# Fitting a nanobody to an acidic protein surface

A surface rich in aspartate and glutamate poses a chemical problem: its carboxylates are comfortable in water, and a binder that covers them must replace the interactions they lose. Our site, on a Bacillus tail fiber assembly protein, mixes such acids with aromatic and aliphatic side chains.

Target sequence: MNISVYFYDEEGEYTHMDMAPLEFDDNGVQILPENSTTEYPPDLSTDPRFSVEAGKWIPQNPKEPYSSEDYKADVQALRAELEAVREEMKALDVSTLASTVQSQGKRISKVDSELIHMNYYLGVAFPNVKHFFTYN

Starting nanobody: DVQLQESGGGLVQAGGSLRLSCAASGSLSDMFKVGWWRQAPGKEREFVARIKKDGTIRLADSVKGRFTISIDSAENTLALQMNRLKPEDTAVYYCFAIDSSEYWGQGTQVTVSS

Modelled complex:
Amino acid sequence: MNISVYFYDEEGEYTHMDMAPLEFDDNGVQILPENSTTEYPPDLSTDPRFSVEAGKWIPQNPKEPYSSEDYKADVQALRAELEAVREEMKALDVSTLASTVQSQGKRISKVDSELIHMNYYLGVAFPNVKHFFTYN
Amino acid sequence: DVQLQESGGGLVQAGGSLRLSCAASGSLSDMFKVGWWRQAPGKEREFVARIKKDGTIRLADSVKGRFTISIDSAENTLALQMNRLKPEDTAVYYCFAIDSSEYWGQGTQVTVSS
Repeated sequence: MNISVYFYDEEGEYTHMDMAPLEFDDNGVQILPENSTTEYPPDLSTDPRFSVEAGKWIPQNPKEPYSSEDYKADVQALRAELEAVREEMKALDVSTLASTVQSQGKRISKVDSELIHMNYYLGVAFPNVKHFFTYN
Repeated sequence: DVQLQESGGGLVQAGGSLRLSCAASGSLSDMFKVGWWRQAPGKEREFVARIKKDGTIRLADSVKGRFTISIDSAENTLALQMNRLKPEDTAVYYCFAIDSSEYWGQGTQVTVSS
């Protein structure tokens, strides 16, 4: 059976977690790897250092508590960011559609011009045929 | 969740130099701690070097004066410059990063021939 153990260096600085076998000595005392503890460390960004004398992790950079005002500010910032993304997507969709419609319009105008020329040349080449294409 | 990928390992003769790189999917400059560990065959993992967010650097005694650790913020890579390599530096080298959690790379093999 393996358990999680948390390691520290000579100055007590957190280094890593690893798995170690659950073992006991003849007196029933748990055997741990050198420079390790089963004490769960606080948030690692607080730079926890293990005190062997105290048997616990001591954070060097403790974080401020998360307040309801911080929560409200975070929600408002997220809403503002969401609205900005929504406006960007909306602008992209309209621009793409407008470009496509303009391109298709130019292609239709070119086809229409070619049909006019074709009617003329077919009318010259086959004067006995009364109708080729109609205009409206 | 941060993904780390080492590169630059290989075979080099004793006395030579090698530069390892570690690319990250998240900003390395924002990590509280980044660094390198290594593991030789049949041995336990060994600390090599680390940089904290405040810029302080620690190197293992066995590599002081030979190895240099640095962050390239523009490329978002962690580097380990290894000079005057010895056969005992032969190991798999692992990149690590720590914020609220710890992240590890897959490792890159460094082999130093005599």

All structures here are computer models, and the effects on binding are predicted from them rather than measured. Residues are numbered sequentially along each chain, not by an antibody scheme. Each variant mutates the baseline, the best nanobody so far, and is compared with it.

## 1. F32→N + R50→K

In the nanobody's first binding loop, CDR1, F32 rests against target S45 and D47, while R50 in CDR2 forms a salt bridge with target E13. Mutating both is predicted to destabilize the complex. No reliable pose emerges, so lost ring packing and lysine's shorter reach both remain possible causes.

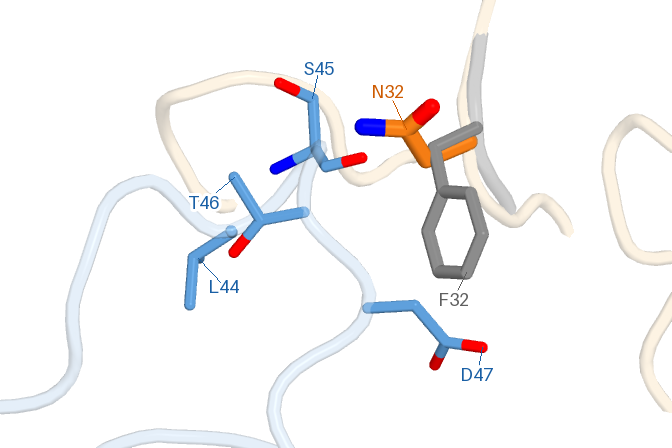
F32→N overlaid on the earlier pose, with the old side chain gray, the new one orange, and target S45 and D47 blue. Each close-up shows one of several predicted models, with close polar atoms joined by dashes; the description keeps to bonds found in a majority of the models.

## 2. D99→K

D99 in CDR3 hydrogen-bonds to target S45, backbone to backbone. Reversing its charge leaves predicted affinity about the same, and the baseline stays. The lysine only grazes target L44 and S45, and nanobody S100 loses its bond to target D43. The new charge apparently finds no partner.

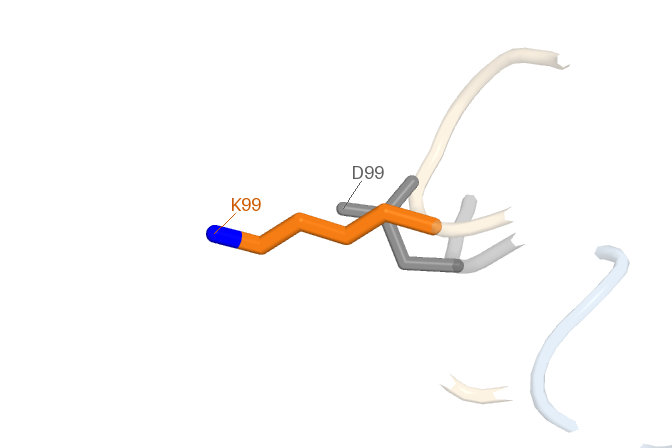
D99→K, with no target residue near enough to draw.

## 3. S100→G

S100 in CDR3 hydrogen-bonds to target D43. With glycine, predicted affinity decreases. The binding geometry is uncertain, but glycine has no hydroxyl to offer and may also loosen the loop.

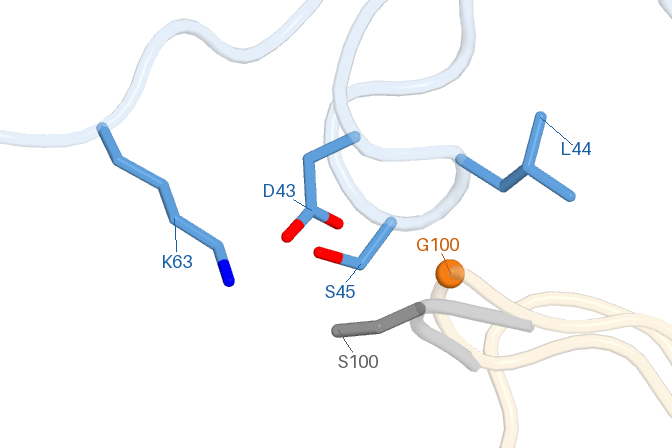
S100→G on the earlier pose, near target D43, L44 and S45.

## 4. K33→H + K52→Y

K33 in CDR1 pairs with target E13 and hydrogen-bonds to the backbone of Y14. K52 in CDR2 bridges target E13 and D47, close to the positive R49. The double mutation is predicted to destabilize the complex. It yields no dependable pose, plausibly because the acids lose their positive partners.

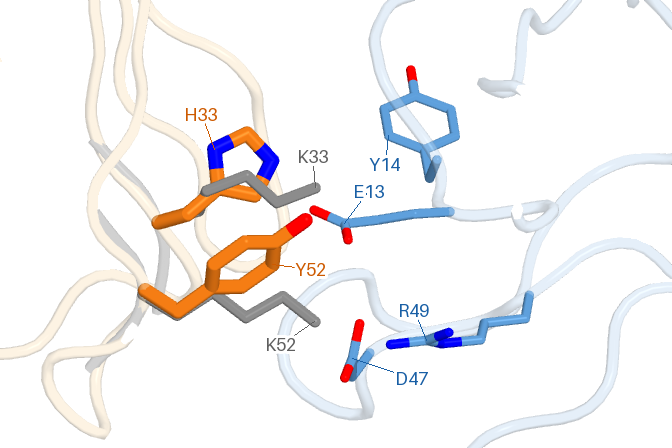
K33→H + K52→Y on the earlier pose, with target E13, Y14, D47 and R49.

## 5. R58→K + S100→H

R58 in CDR2 forms a salt bridge with target D9, and S100 bonds to target D43. Predicted affinity increases, making this variant the baseline. K58 reaches both D9 and E10 on the target, while H100 keeps the D43 hydrogen bond and also leans against that residue. Broader charge pairing, extra packing or both could be responsible.

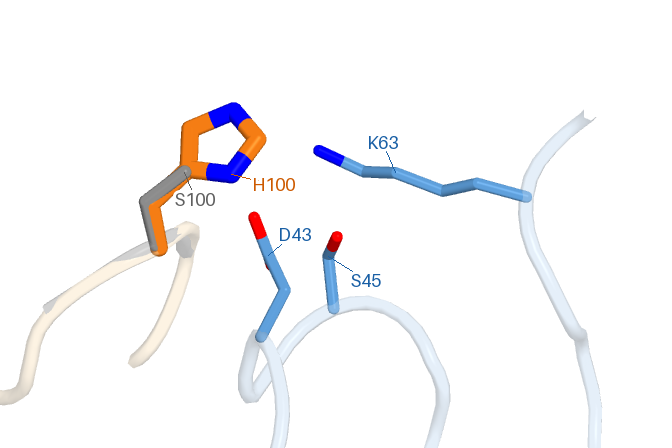
S100→H near target D43, S45 and K63, with the old binder laid onto the new pose.

## 6. F32→A + K33→Y

F32 lies against target S45 and D47, and its neighbor K33 engages target E13 and Y14. Predicted affinity decreases sharply. The nanobody cannot be placed with confidence, but removing a ring and a charge together probably strips CDR1 of much of its grip.

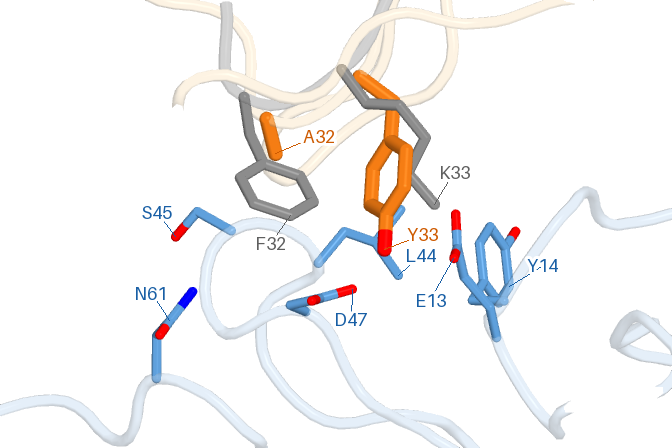
F32→A + K33→Y on the earlier pose, with target E13, Y14, S45 and D47.

## 7. S101→K + E102→R

In CDR3, S101 just brushes target L44. E102 sits against target Y14 and H16, hydrogen-bonding to Y14 and the backbone of M17. These mutations are predicted to destabilize the complex severely. No trustworthy pose results. One possible cause is that arginine's side chain cannot accept hydrogen bonds as glutamate's does.

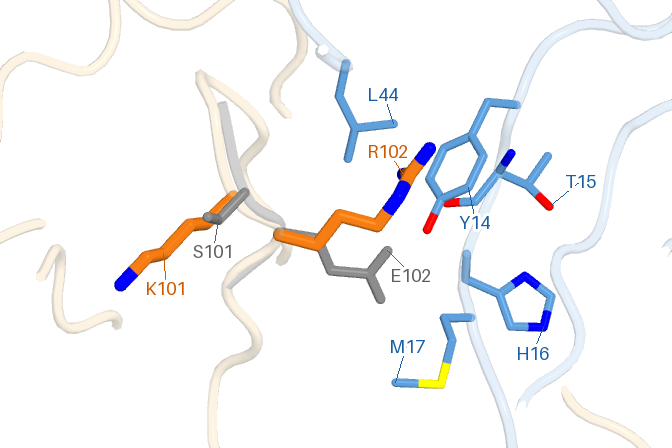
S101→K + E102→R on the earlier pose, with target Y14, H16, M17 and L44.

## 8. F32→Y + R50→G

F32 contacts target S45 and D47, while R50 pairs with target E13. A large decrease in predicted affinity follows, and the new contacts are unresolved. Glycine cannot make the salt bridge, and tyrosine's hydroxyl may fit poorly, but the effects cannot be separated.

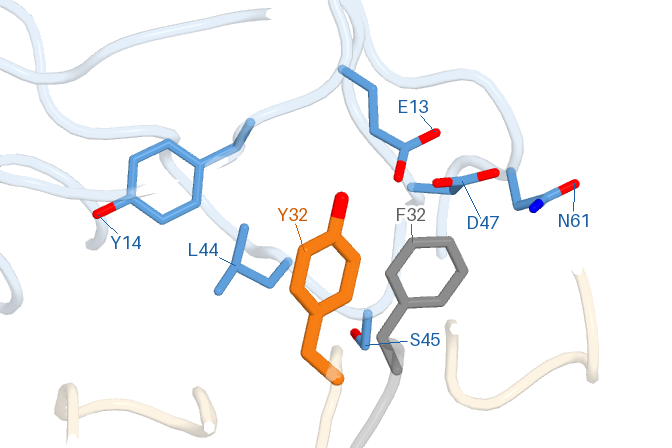
F32→Y among target E13, Y14, S45 and D47.

## 9. E102→D

E102 bonds to target Y14 and the M17 backbone while touching H16. Shortening it by one carbon is predicted to destabilize the complex. Although the pose is unclear, the charge is unchanged, which suggests that the carboxylate needs glutamate's reach.

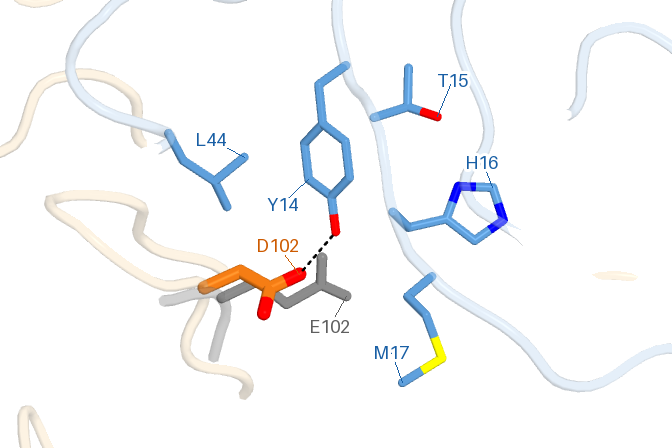
E102→D beside target Y14, H16 and M17.

## 10. D99→K + S101→H

D99 makes its backbone bond with target S45, and S101 has only a glancing contact with target L44. Together the mutations are predicted to stabilize the complex, and both enter the baseline.

The pose shifts. K99 keeps the backbone bond and settles against target D70 in a salt bridge, while H101 hydrogen-bonds to target D74 and contacts A77. Nanobody K53 now pairs with target E64, and H100 meets target E64 and Y66, though E102 loses its packing against target Y14. D99→K alone made little difference in variant 2, so any benefit from it may depend on the neighboring histidines and the shifted pose.

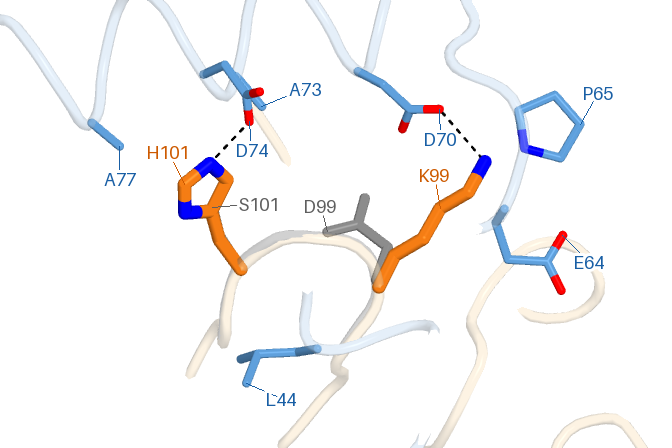
D99→K + S101→H near target D70, D74 and A77, with the old binder laid onto the new pose.

## 11. I98→M

I98 in CDR3 nestles against target Y14 and L44. With methionine, predicted affinity increases, and the mutation is carried forward. M98 touches the same residues, but contacts appear elsewhere: nanobody D1 makes a backbone hydrogen bond with target A73, H100 bonds to target D70, and E102 regains its packing against target Y14. A flexible, unbranched side chain may let the loop settle more closely.

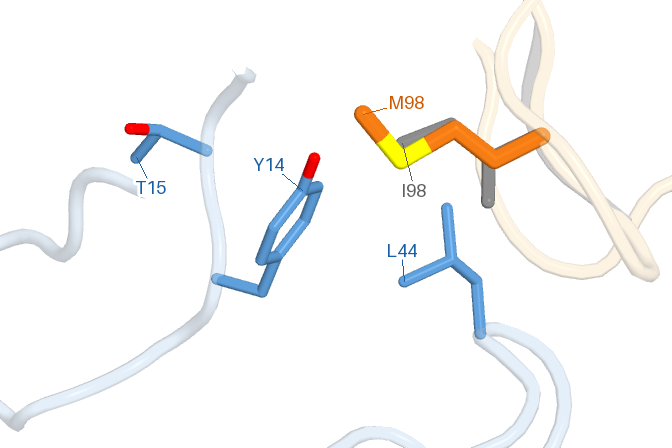
I98→M beside target Y14, T15 and L44.

## 12. K52→Y + E102→K

K52 bridges target E13 and D47, and E102 holds target Y14, H16 and M17. Replacing both is predicted to destabilize the complex greatly. No convincing arrangement is found, probably reflecting the loss of a cation at one position, a hydrogen-bond acceptor at the other, or both.

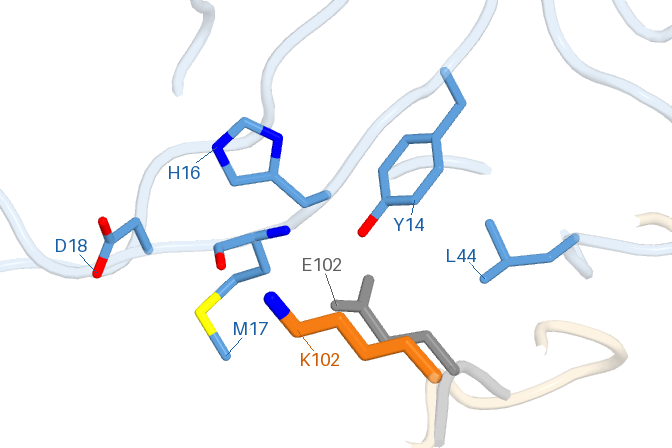
E102→K on the earlier pose, with target Y14, H16, M17 and D18.

## 13. R50→K + K99→M

R50 pairs with target E13, while K99 pairs with target D70 and bonds to the S45 backbone. Predicted affinity decreases steeply. K50 still reaches E13, and M99 keeps the backbone bond but rests on S45 instead of D70. Nanobody D1, K53 and K58 also lose their respective links to target A73, E64 and D9. Losing the D70 salt bridge may unsettle the wider interface, though R50→K could contribute.

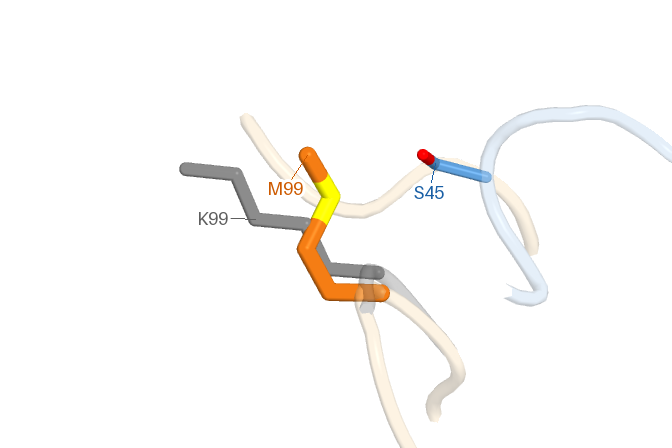
K99→M near target S45, with the old binder laid onto the new pose.

## 14. F32→E

F32 presses its ring against target S45 and D47. Glutamate here is predicted to destabilize the complex strongly. Without a reliable pose, the likely explanation is lost packing combined with repulsion from D47.

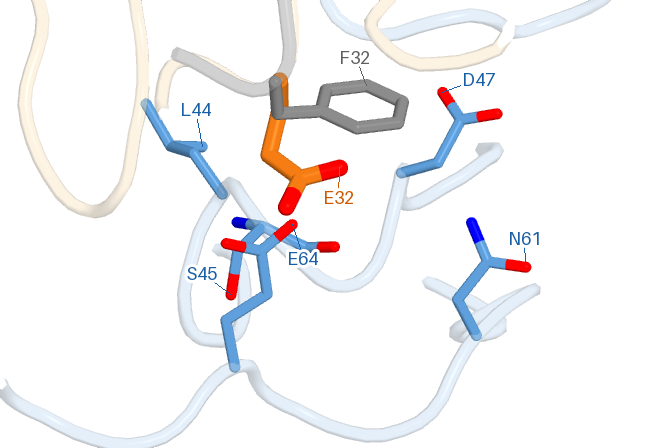
F32→E on the earlier pose, with target S45, D47 and E64.

## 15. K52→N

K52 forms salt bridges with target E13 and D47, near the like charge of target R49. Asparagine brings a large decrease in predicted affinity. Its contacts are uncertain, but pairing with the acids seems to outweigh any repulsion from R49.

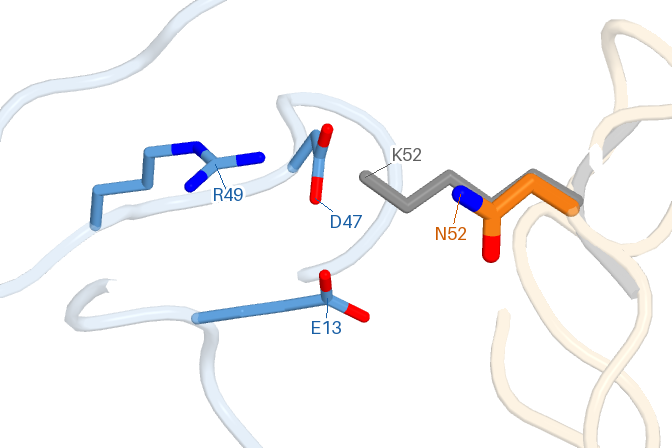
K52→N on the earlier pose, with target E13, D47 and R49.

## 16. K33→H + H100→I

K33 engages target E13 and Y14. H100 hydrogen-bonds to target D43 and D70 and touches E64 and Y66. Predicted affinity decreases markedly, and no clear pose emerges. Histidine is mostly uncharged at neutral pH and isoleucine's side chain cannot hydrogen-bond, so either mutation could be costly.

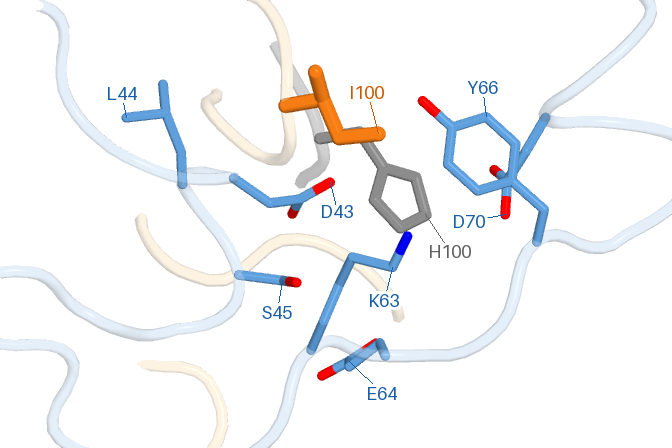
H100→I on the earlier pose, with target D43, E64, Y66 and D70.

## What this target wants

The best design is variant 11, which carries R58→K + I98→M + D99→K + S100→H + S101→H. Its predicted affinity is far higher than the starting nanobody's, although confidence in the modelled interface is only moderate.

Final sequence: DVQLQESGGGLVQAGGSLRLSCAASGSLSDMFKVGWWRQAPGKEREFVARIKKDGTIKLADSVKGRFTISIDSAENTLALQMNRLKPEDTAVYYCFAMKHHEYWGQGTQVTVSS

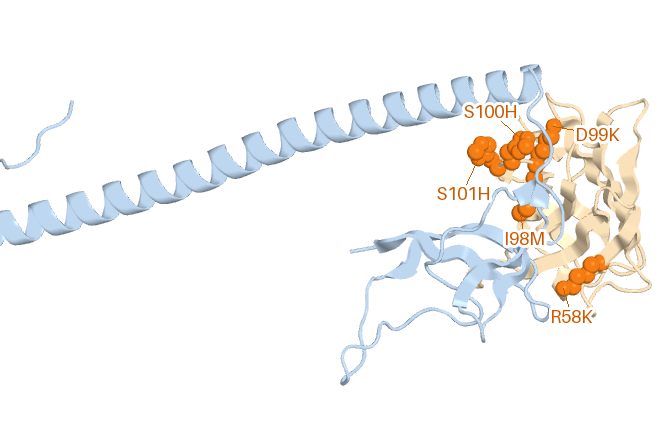
The final complex, with the target pale blue, the nanobody pale orange and the mutated side chains as orange spheres.

The predictions favor positive side chains that reach specific acids. Nanobody K33, R50 and K52 surround target E13, with the clearest evidence for K52, while K53, K58 and K99 pair with other target carboxylates. For packing, they favor phenylalanine at nanobody position 32 and methionine at 98. Framework W37 also lies against target T15 and H16, but is untested.

In CDR3, the favored combination places hydrogen-bonding histidines at 100 and 101 beside K99, facing target D43, D70 and D74, and keeps a full-length glutamate at 102. The predictions argue against an acid at 32, a neutral residue at 52, glycine at 100 and a shorter acid at 102. Variants with a positive residue at 102 also fare badly, though each carries another mutation. Even on this acidic surface, positive charge appears to help only where it finds a partner.